The target was an integrase from Gammaproteobacteria, possibly a single domain of it.

Target sequence: MAVNLTETAIRALKAKKTSFYVWSNSSQRGTGRLGVKVQSSGSKIFYFRYYVEKGKKERFIQLGIWPEMKLATANELAKKYGAWLIEGKDPQAELERQQFAEQQRIQLHQSQGSLKH

Starting nanobody, numbered sequentially along the chain: QVQLQESGGGLVQAGGSLRLSCAASGTRGIISLWGWYRQAPGKEREFVATIYLVGLILYADSVKGRFTISRDNAKNTVYLQMNSLKPEDTAVYYCAVTLLSSPHRIYWGQGTQVTVSS

A model of the two together, with the target as the first chain:
């Protein structure tokens, strides 16, 4: 189901026996799509859905939980990940690379610190 | 199998401080979300703070300015610095994580008790 998501629309979503998604309208091809998963418990979770391998494989990234995360923040993250897709980058791989690079810098700093004396 | 171990809870007088830690082990992949939640007796579990892999940090309104979430990715550990504690902060505090590779599952710790006396 594709709709214009608003804070009011998200608040009005009612849980069903099984979880379901409500997807936002997308303005650009290949930029992924923001959605809200409504769990049977009533929890509402923002997800970013996109495709890899020329549309053959679906991927999801959890963005955050409503209402702790507001729609504006979820949209901001979705735009960032969509920009990576436009650049030909897989958002999941990009996040993993950034984490690995940060971890390497911390380990190098700790090693250099131990040599100070 | 992901395992989460909270520590740092205890009894403290109002106005005092505590620092909670949550260490993750058995992870296969990058943690994309660290969260702190709390549950007081007779109440539902409530959001306290989250920190995301991309650096975004969110706080519940009731703790803004008093609590600070931080992480050490090399140690797979998240922290919650709690200052200016109030009796209403008394609760069991739970750590929660989401893995980037398993986005539909949330892993929870066993919790650590925080008691703030007046």

All structures and binding changes described here were predicted by computation, not observed in experiments.

The first design made the substitution Leu53→Glu in the nanobody's CDR2, where leucine lay against the target's Leu95 and Gln99. It scored below the starting design, which remained the incumbent. No reliable binding pose emerged, perhaps because a charged carboxylate is a poor partner for the nonpolar Leu95.

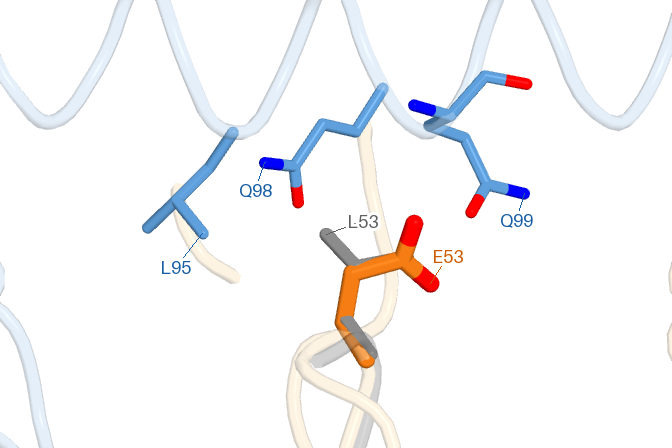
Leu53→Glu near the target's Leu95, Gln98 and Gln99, with the old side chain gray, the new one orange and target residues blue. Throughout, dashed lines are the polar contacts of just the one model drawn; some don't hold up in repeat predictions, and the text doesn't count them.

In CDR3, His104→Phe replaced a ring that rested on the target's Tyr47 and Phe60. The modelled interface improved, and this design became the incumbent. Phenylalanine kept the same partners, so the gain probably came from a larger, less polar ring suiting these aromatic neighbours.

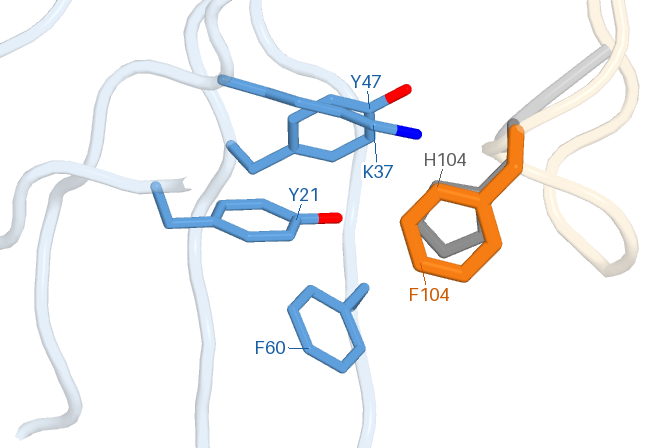
His104→Phe beside the target's Tyr47 and Phe60.

Phe104→Leu then put a branched aliphatic side chain in place of the ring against Tyr47 and Phe60. The design scored far below the incumbent and had no dependable pose. Hydrophobicity alone seemed insufficient here, as leucine lacks the flat face that histidine and phenylalanine share.

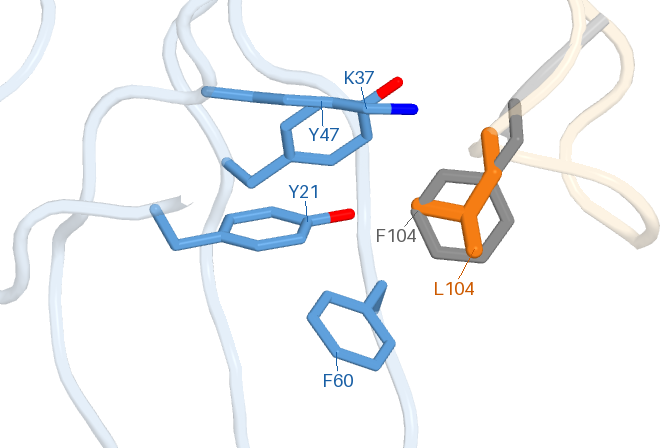
Phe104→Leu beside the target's Tyr47 and Phe60.

Leu53→Tyr returned to the CDR2 residue touching the target's Leu95 and Gln99. The modelled interface deteriorated sharply, leaving the nanobody's placement uncertain. A long, rigid ring with a polar tip may have fitted badly against this helix.

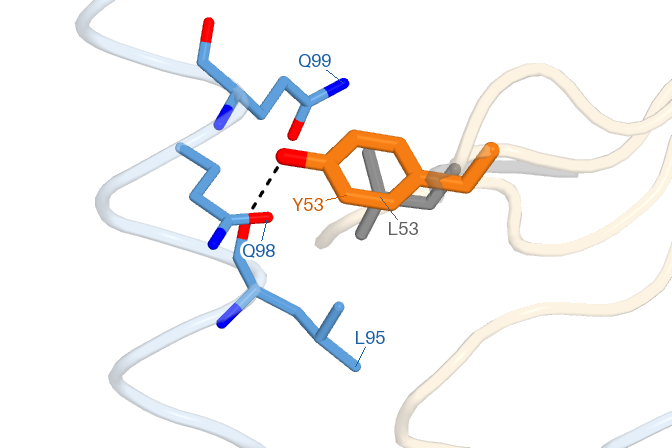
Leu53→Tyr near the target's Leu95, Gln98 and Gln99.

Leu100→Phe enlarged a CDR3 residue nestled among the target's Ile61, Gln92, Leu95 and Glu96. This design fell far below the incumbent, and no convincing complex formed. Leucine probably already filled the space, leaving little room for a ring.

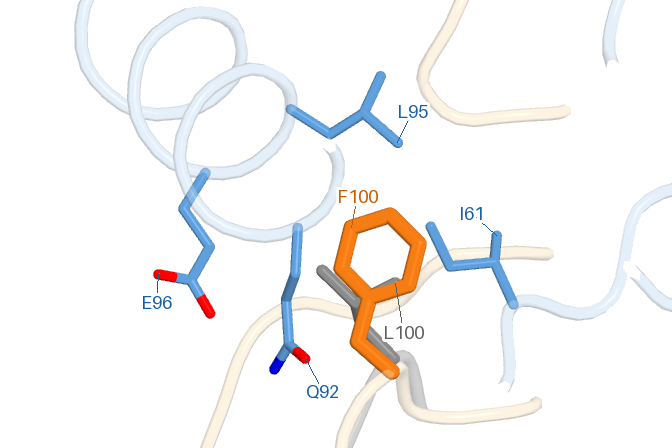
Leu100→Phe among the target's Ile61, Gln92, Leu95 and Glu96.

Val54→Leu lengthened a CDR2 side chain that touched the target's Tyr81. The design scored above the incumbent and replaced it. Leucine lay against Lys80 and Leu95 instead, while the nanobody's framework Asn73 stopped packing against the target's Gln99. The extra reach likely let it cover nonpolar surface on both Leu95 and the hydrocarbon stem of Lys80.

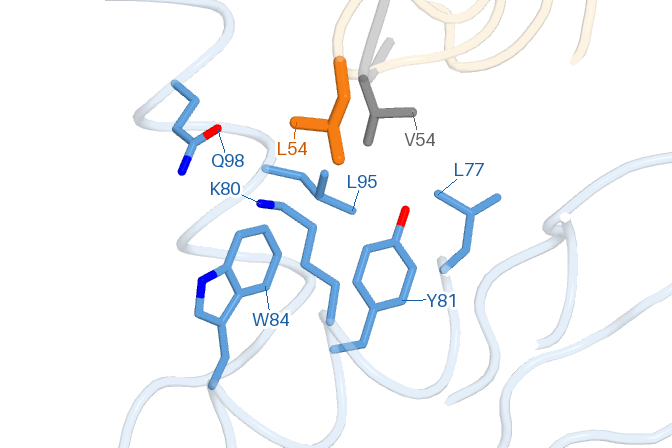
Val54→Leu near the target's Lys80, Tyr81 and Leu95.

The next design paired Tyr52→Phe in CDR2 with Ser101→Asp in CDR3. Tyrosine had covered the target's Leu63, Gly64 and Met69, whereas serine only grazed Gln92. The modelled interface deteriorated severely, with no trustworthy pose. Either the missing hydroxyl or a new negative charge near the target's Glu96 could have been responsible.

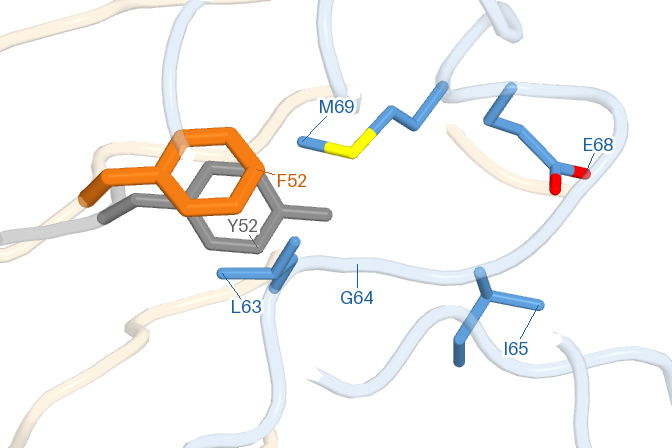
Tyr52→Phe near the target's Leu63, Gly64 and Met69.

Leu53→Phe came with Phe104→Ala, altering the nanobody's contact with Leu95 and its ring against Tyr47 and Phe60. Together they scored far below the incumbent and gave no reliable pose. Losing the ring at 104 was a plausible cause, given the earlier leucine result, but the substitutions were not separated.

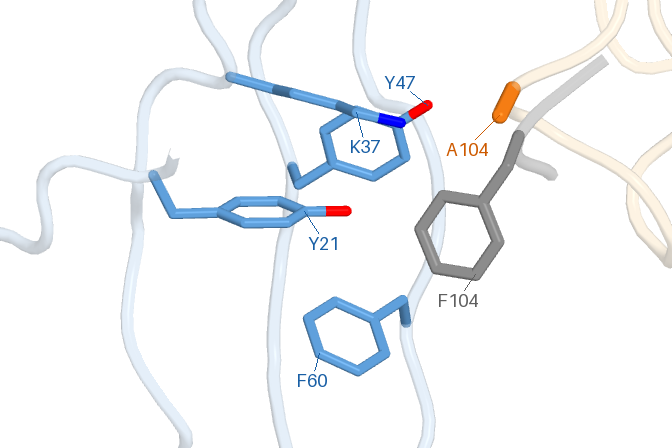
Phe104→Ala beside the target's Tyr47 and Phe60.

Pro103→Tyr changed a CDR3 residue that touched the target's Phe60 and whose backbone hydrogen-bonded to Tyr47 and Gln62. The design scored below the incumbent. Tyrosine merely brushed Tyr47, and those hydrogen bonds disappeared. The nanobody's Phe104 shifted from Phe60 to Gln39, and its Leu100 lost Glu96. New contacts from its Leu33 and Tyr52 to the target's Ile65 did not compensate. Proline's rigidity had probably held the loop in a shape suited to hydrogen bonding.

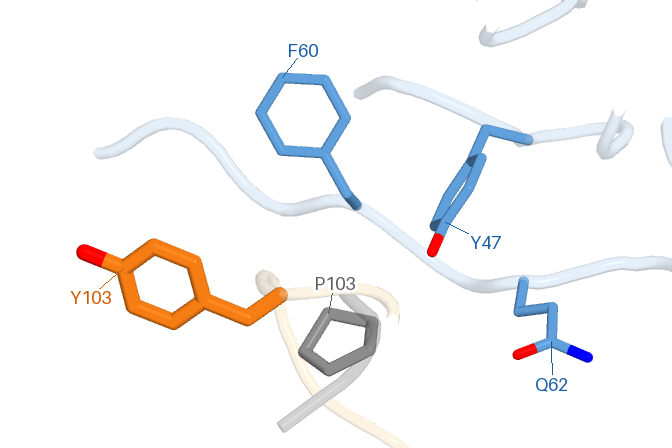
Pro103→Tyr near the target's Tyr47, Phe60 and Gln62.

Ile30→Ser in CDR1 accompanied Leu100→Ser. Isoleucine had leaned on the target's Glu96 and Gln99, and leucine on Ile61, Gln92, Leu95 and Glu96. The modelled interface deteriorated greatly, and the pose became uncertain. Small polar side chains likely left this surface poorly covered, though neither substitution could be blamed individually.

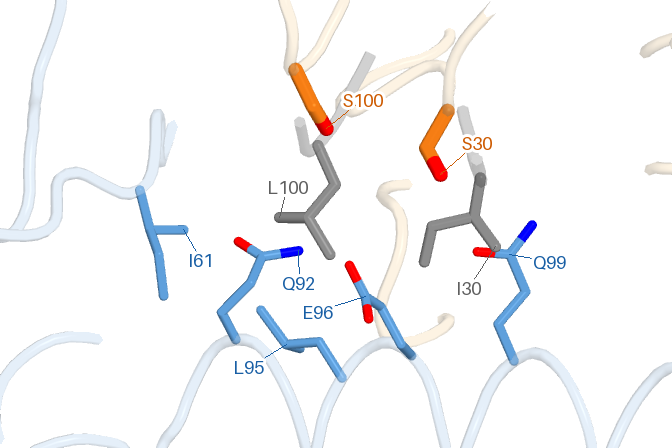
Ile30→Ser and Leu100→Ser near the target's Ile61, Gln92, Leu95, Glu96 and Gln99.

Leu54→Glu and Ser101→Asn changed the leucine against the target's Lys80 and Leu95 and the serine at the edge of Gln92. The pair scored far below the incumbent. Glutamate nevertheless kept leucine's partners and formed a salt bridge with Lys80, while asparagine hydrogen-bonded to Gln92. Elsewhere, the nanobody's Phe104 gained Ile45 and Gln62, but Leu100 lost Glu96, and Pro103 lost both Phe60 and its bond to Tyr47. The new polar interactions may not have repaid the cost of shedding water and disturbing CDR3.

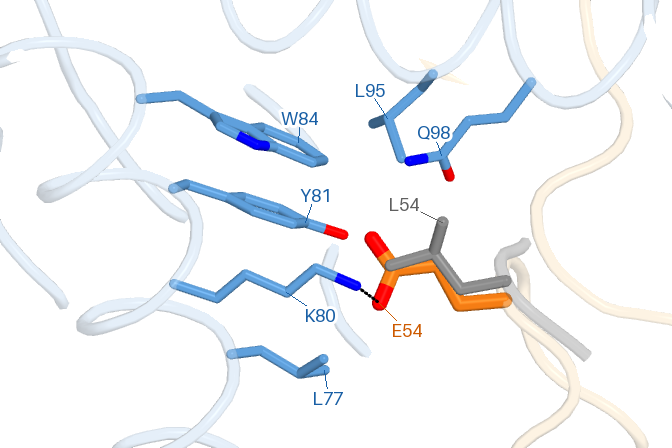
Leu54→Glu near the target's Lys80 and Leu95.

Leu54→Asn with Leu100→Gln placed amides where leucines had met Lys80, Leu95 and the patch around Ile61. This design ended far below the incumbent, without a credible pose. Both old side chains had touched the target's Leu95, so the pair probably deprived it of nonpolar cover.

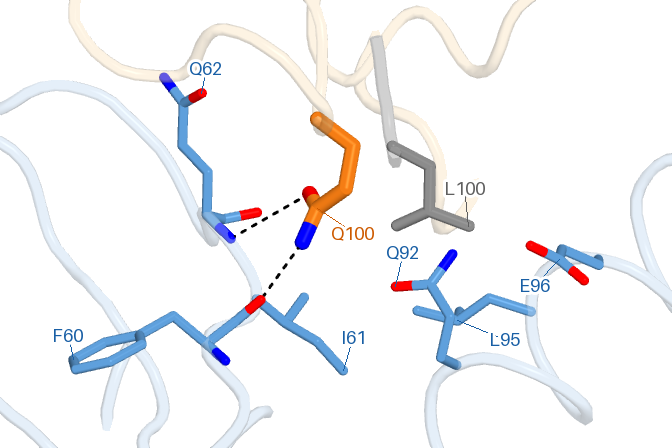
Leu100→Gln among the target's Ile61, Gln92, Leu95 and Glu96.

Tyr52→Phe, now alone, removed the hydroxyl from the ring lying over the target's Leu63, Gly64 and Met69. The modelled interface deteriorated sharply, and no dependable pose remained. The hydroxyl therefore seemed important, although the incumbent's contacts, which included no hydrogen bond from it, did not explain why.

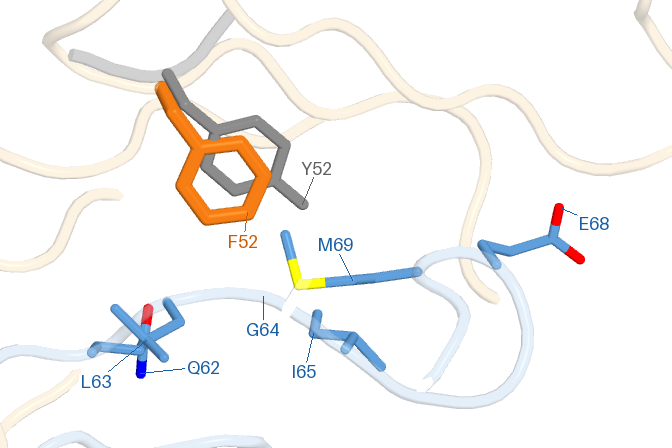
Tyr52→Phe near the target's Leu63, Gly64, Ile65 and Met69.

Leu58→Phe in CDR2 was combined with Ser101→Arg. Leucine had rested on the target's Met69, and serine had scarcely reached Gln92. The design scored above the incumbent and took its place. Phenylalanine stayed on Met69, while arginine hydrogen-bonded to Gln92 and formed a salt bridge with Glu96, despite the nearby positive charge of the target's Arg59. The nanobody's Leu33 now touched Ile65, its Tyr52 hydrogen-bonded to the Ile65 backbone, and its Leu56 reached Leu77. Charge pairing and a favorable ring–methionine contact could both have helped, but neither substitution was tested alone.

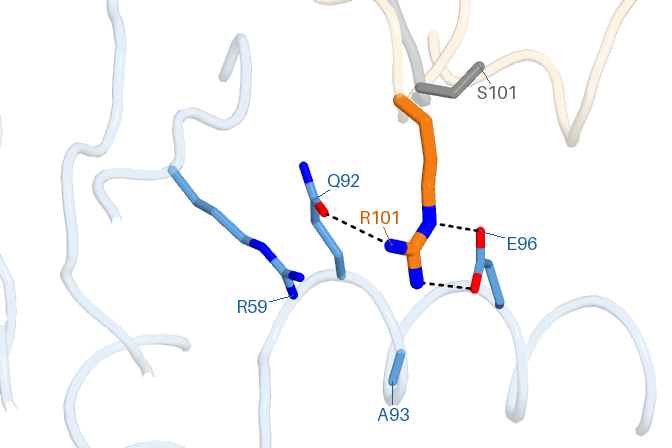
Ser101→Arg near the target's Arg59, Gln92 and Glu96.

Tyr52→Phe and Leu100→Phe were then made together. Tyrosine now lay on the target's Gly64 and bonded to the Ile65 backbone, and leucine still sat among Ile61, Gln92, Leu95 and Glu96. The result scored far below the incumbent, with no reliable pose. This matched each substitution's earlier effect, and likely combined a lost hydrogen bond with crowding.

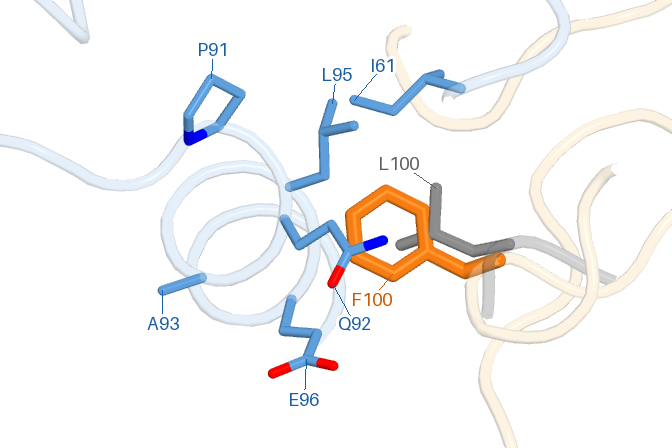
Leu100→Phe among the target's Ile61, Gln92, Leu95 and Glu96.

Leu53→Phe was tried by itself, at the residue touching the target's Leu95 and Gln99. The modelled interface deteriorated. The ring kept those partners and added Gln98, and the nanobody's Ile30 reached Leu95, but Leu33 lost its contact with Ile65 and Tyr52 its hydrogen bond there. The extra bulk may have nudged the nanobody away from that strand.

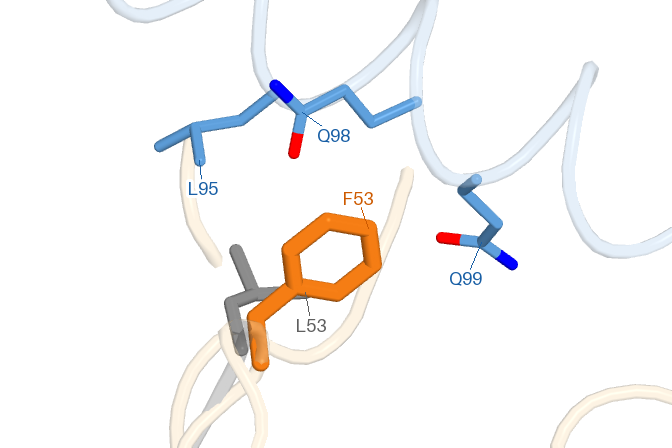
Leu53→Phe near the target's Leu95, Gln98 and Gln99.

Leu53→Phe, at the contact with Leu95 and Gln99, was also paired with Arg101→Asp, which replaced the side chain bonded to the target's Gln92 and Glu96. This design scored far below the incumbent. Phenylalanine retained leucine's partners, but aspartate only skimmed Gln92. The nanobody lost the packing of Leu54 on Lys80, Thr98 on Gln62 and Leu100 on Gln92, though Ile30, Leu99 and Phe104 found new contacts. Since the drop exceeded that from Leu53→Phe alone, reversing the charge near Glu96 probably added to the damage.

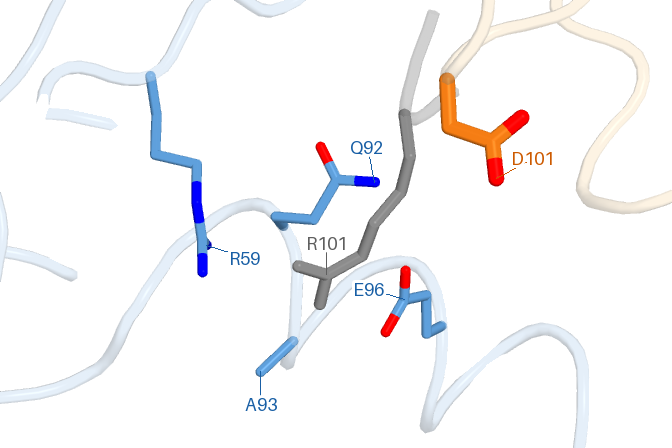
Arg101→Asp near the target's Arg59, Gln92 and Glu96.

The best design overall carried Val54→Leu, Leu58→Phe, Ser101→Arg and His104→Phe. It scored far above the starting nanobody, and its interface was predicted with confidence.

Final sequence: QVQLQESGGGLVQAGGSLRLSCAASGTRGIISLWGWYRQAPGKEREFVATIYLLGLIFYADSVKGRFTISRDNAKNTVYLQMNSLKPEDTAVYYCAVTLLRSPFRIYWGQGTQVTVSS

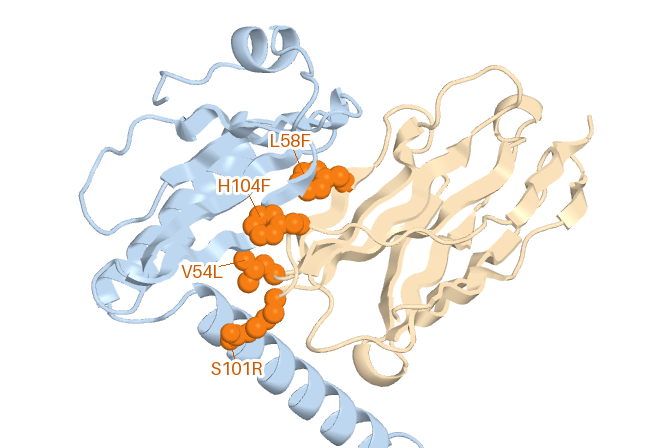
The final complex, with the target pale blue, the nanobody pale orange and side chains that differ from the start shown as orange spheres.

Against this target, the predictions favored leucines at nanobody positions 53, 54 and 100, gathered around the target's Leu95. They preferred an aromatic ring at 104, with phenylalanine the best of those tried against Tyr47 and Phe60, and proline at 103, whose backbone bonded to Tyr47 and Gln62. At 52 they favored tyrosine, able to hydrogen-bond to the Ile65 backbone. Arginine at 101, facing Gln92 and Glu96, and phenylalanine at 58, on Met69, were favored as a pair.

The predictions argued against rings at 53 or 100, glutamate at 53, and removing the hydroxyl at 52 or the ring at 104. Polar residues at 30, 54 or 100 and aspartate at 101 also fared poorly, though only tested in combinations. An added salt bridge or contact did not ensure better predicted binding when existing packing and backbone hydrogen bonds were lost.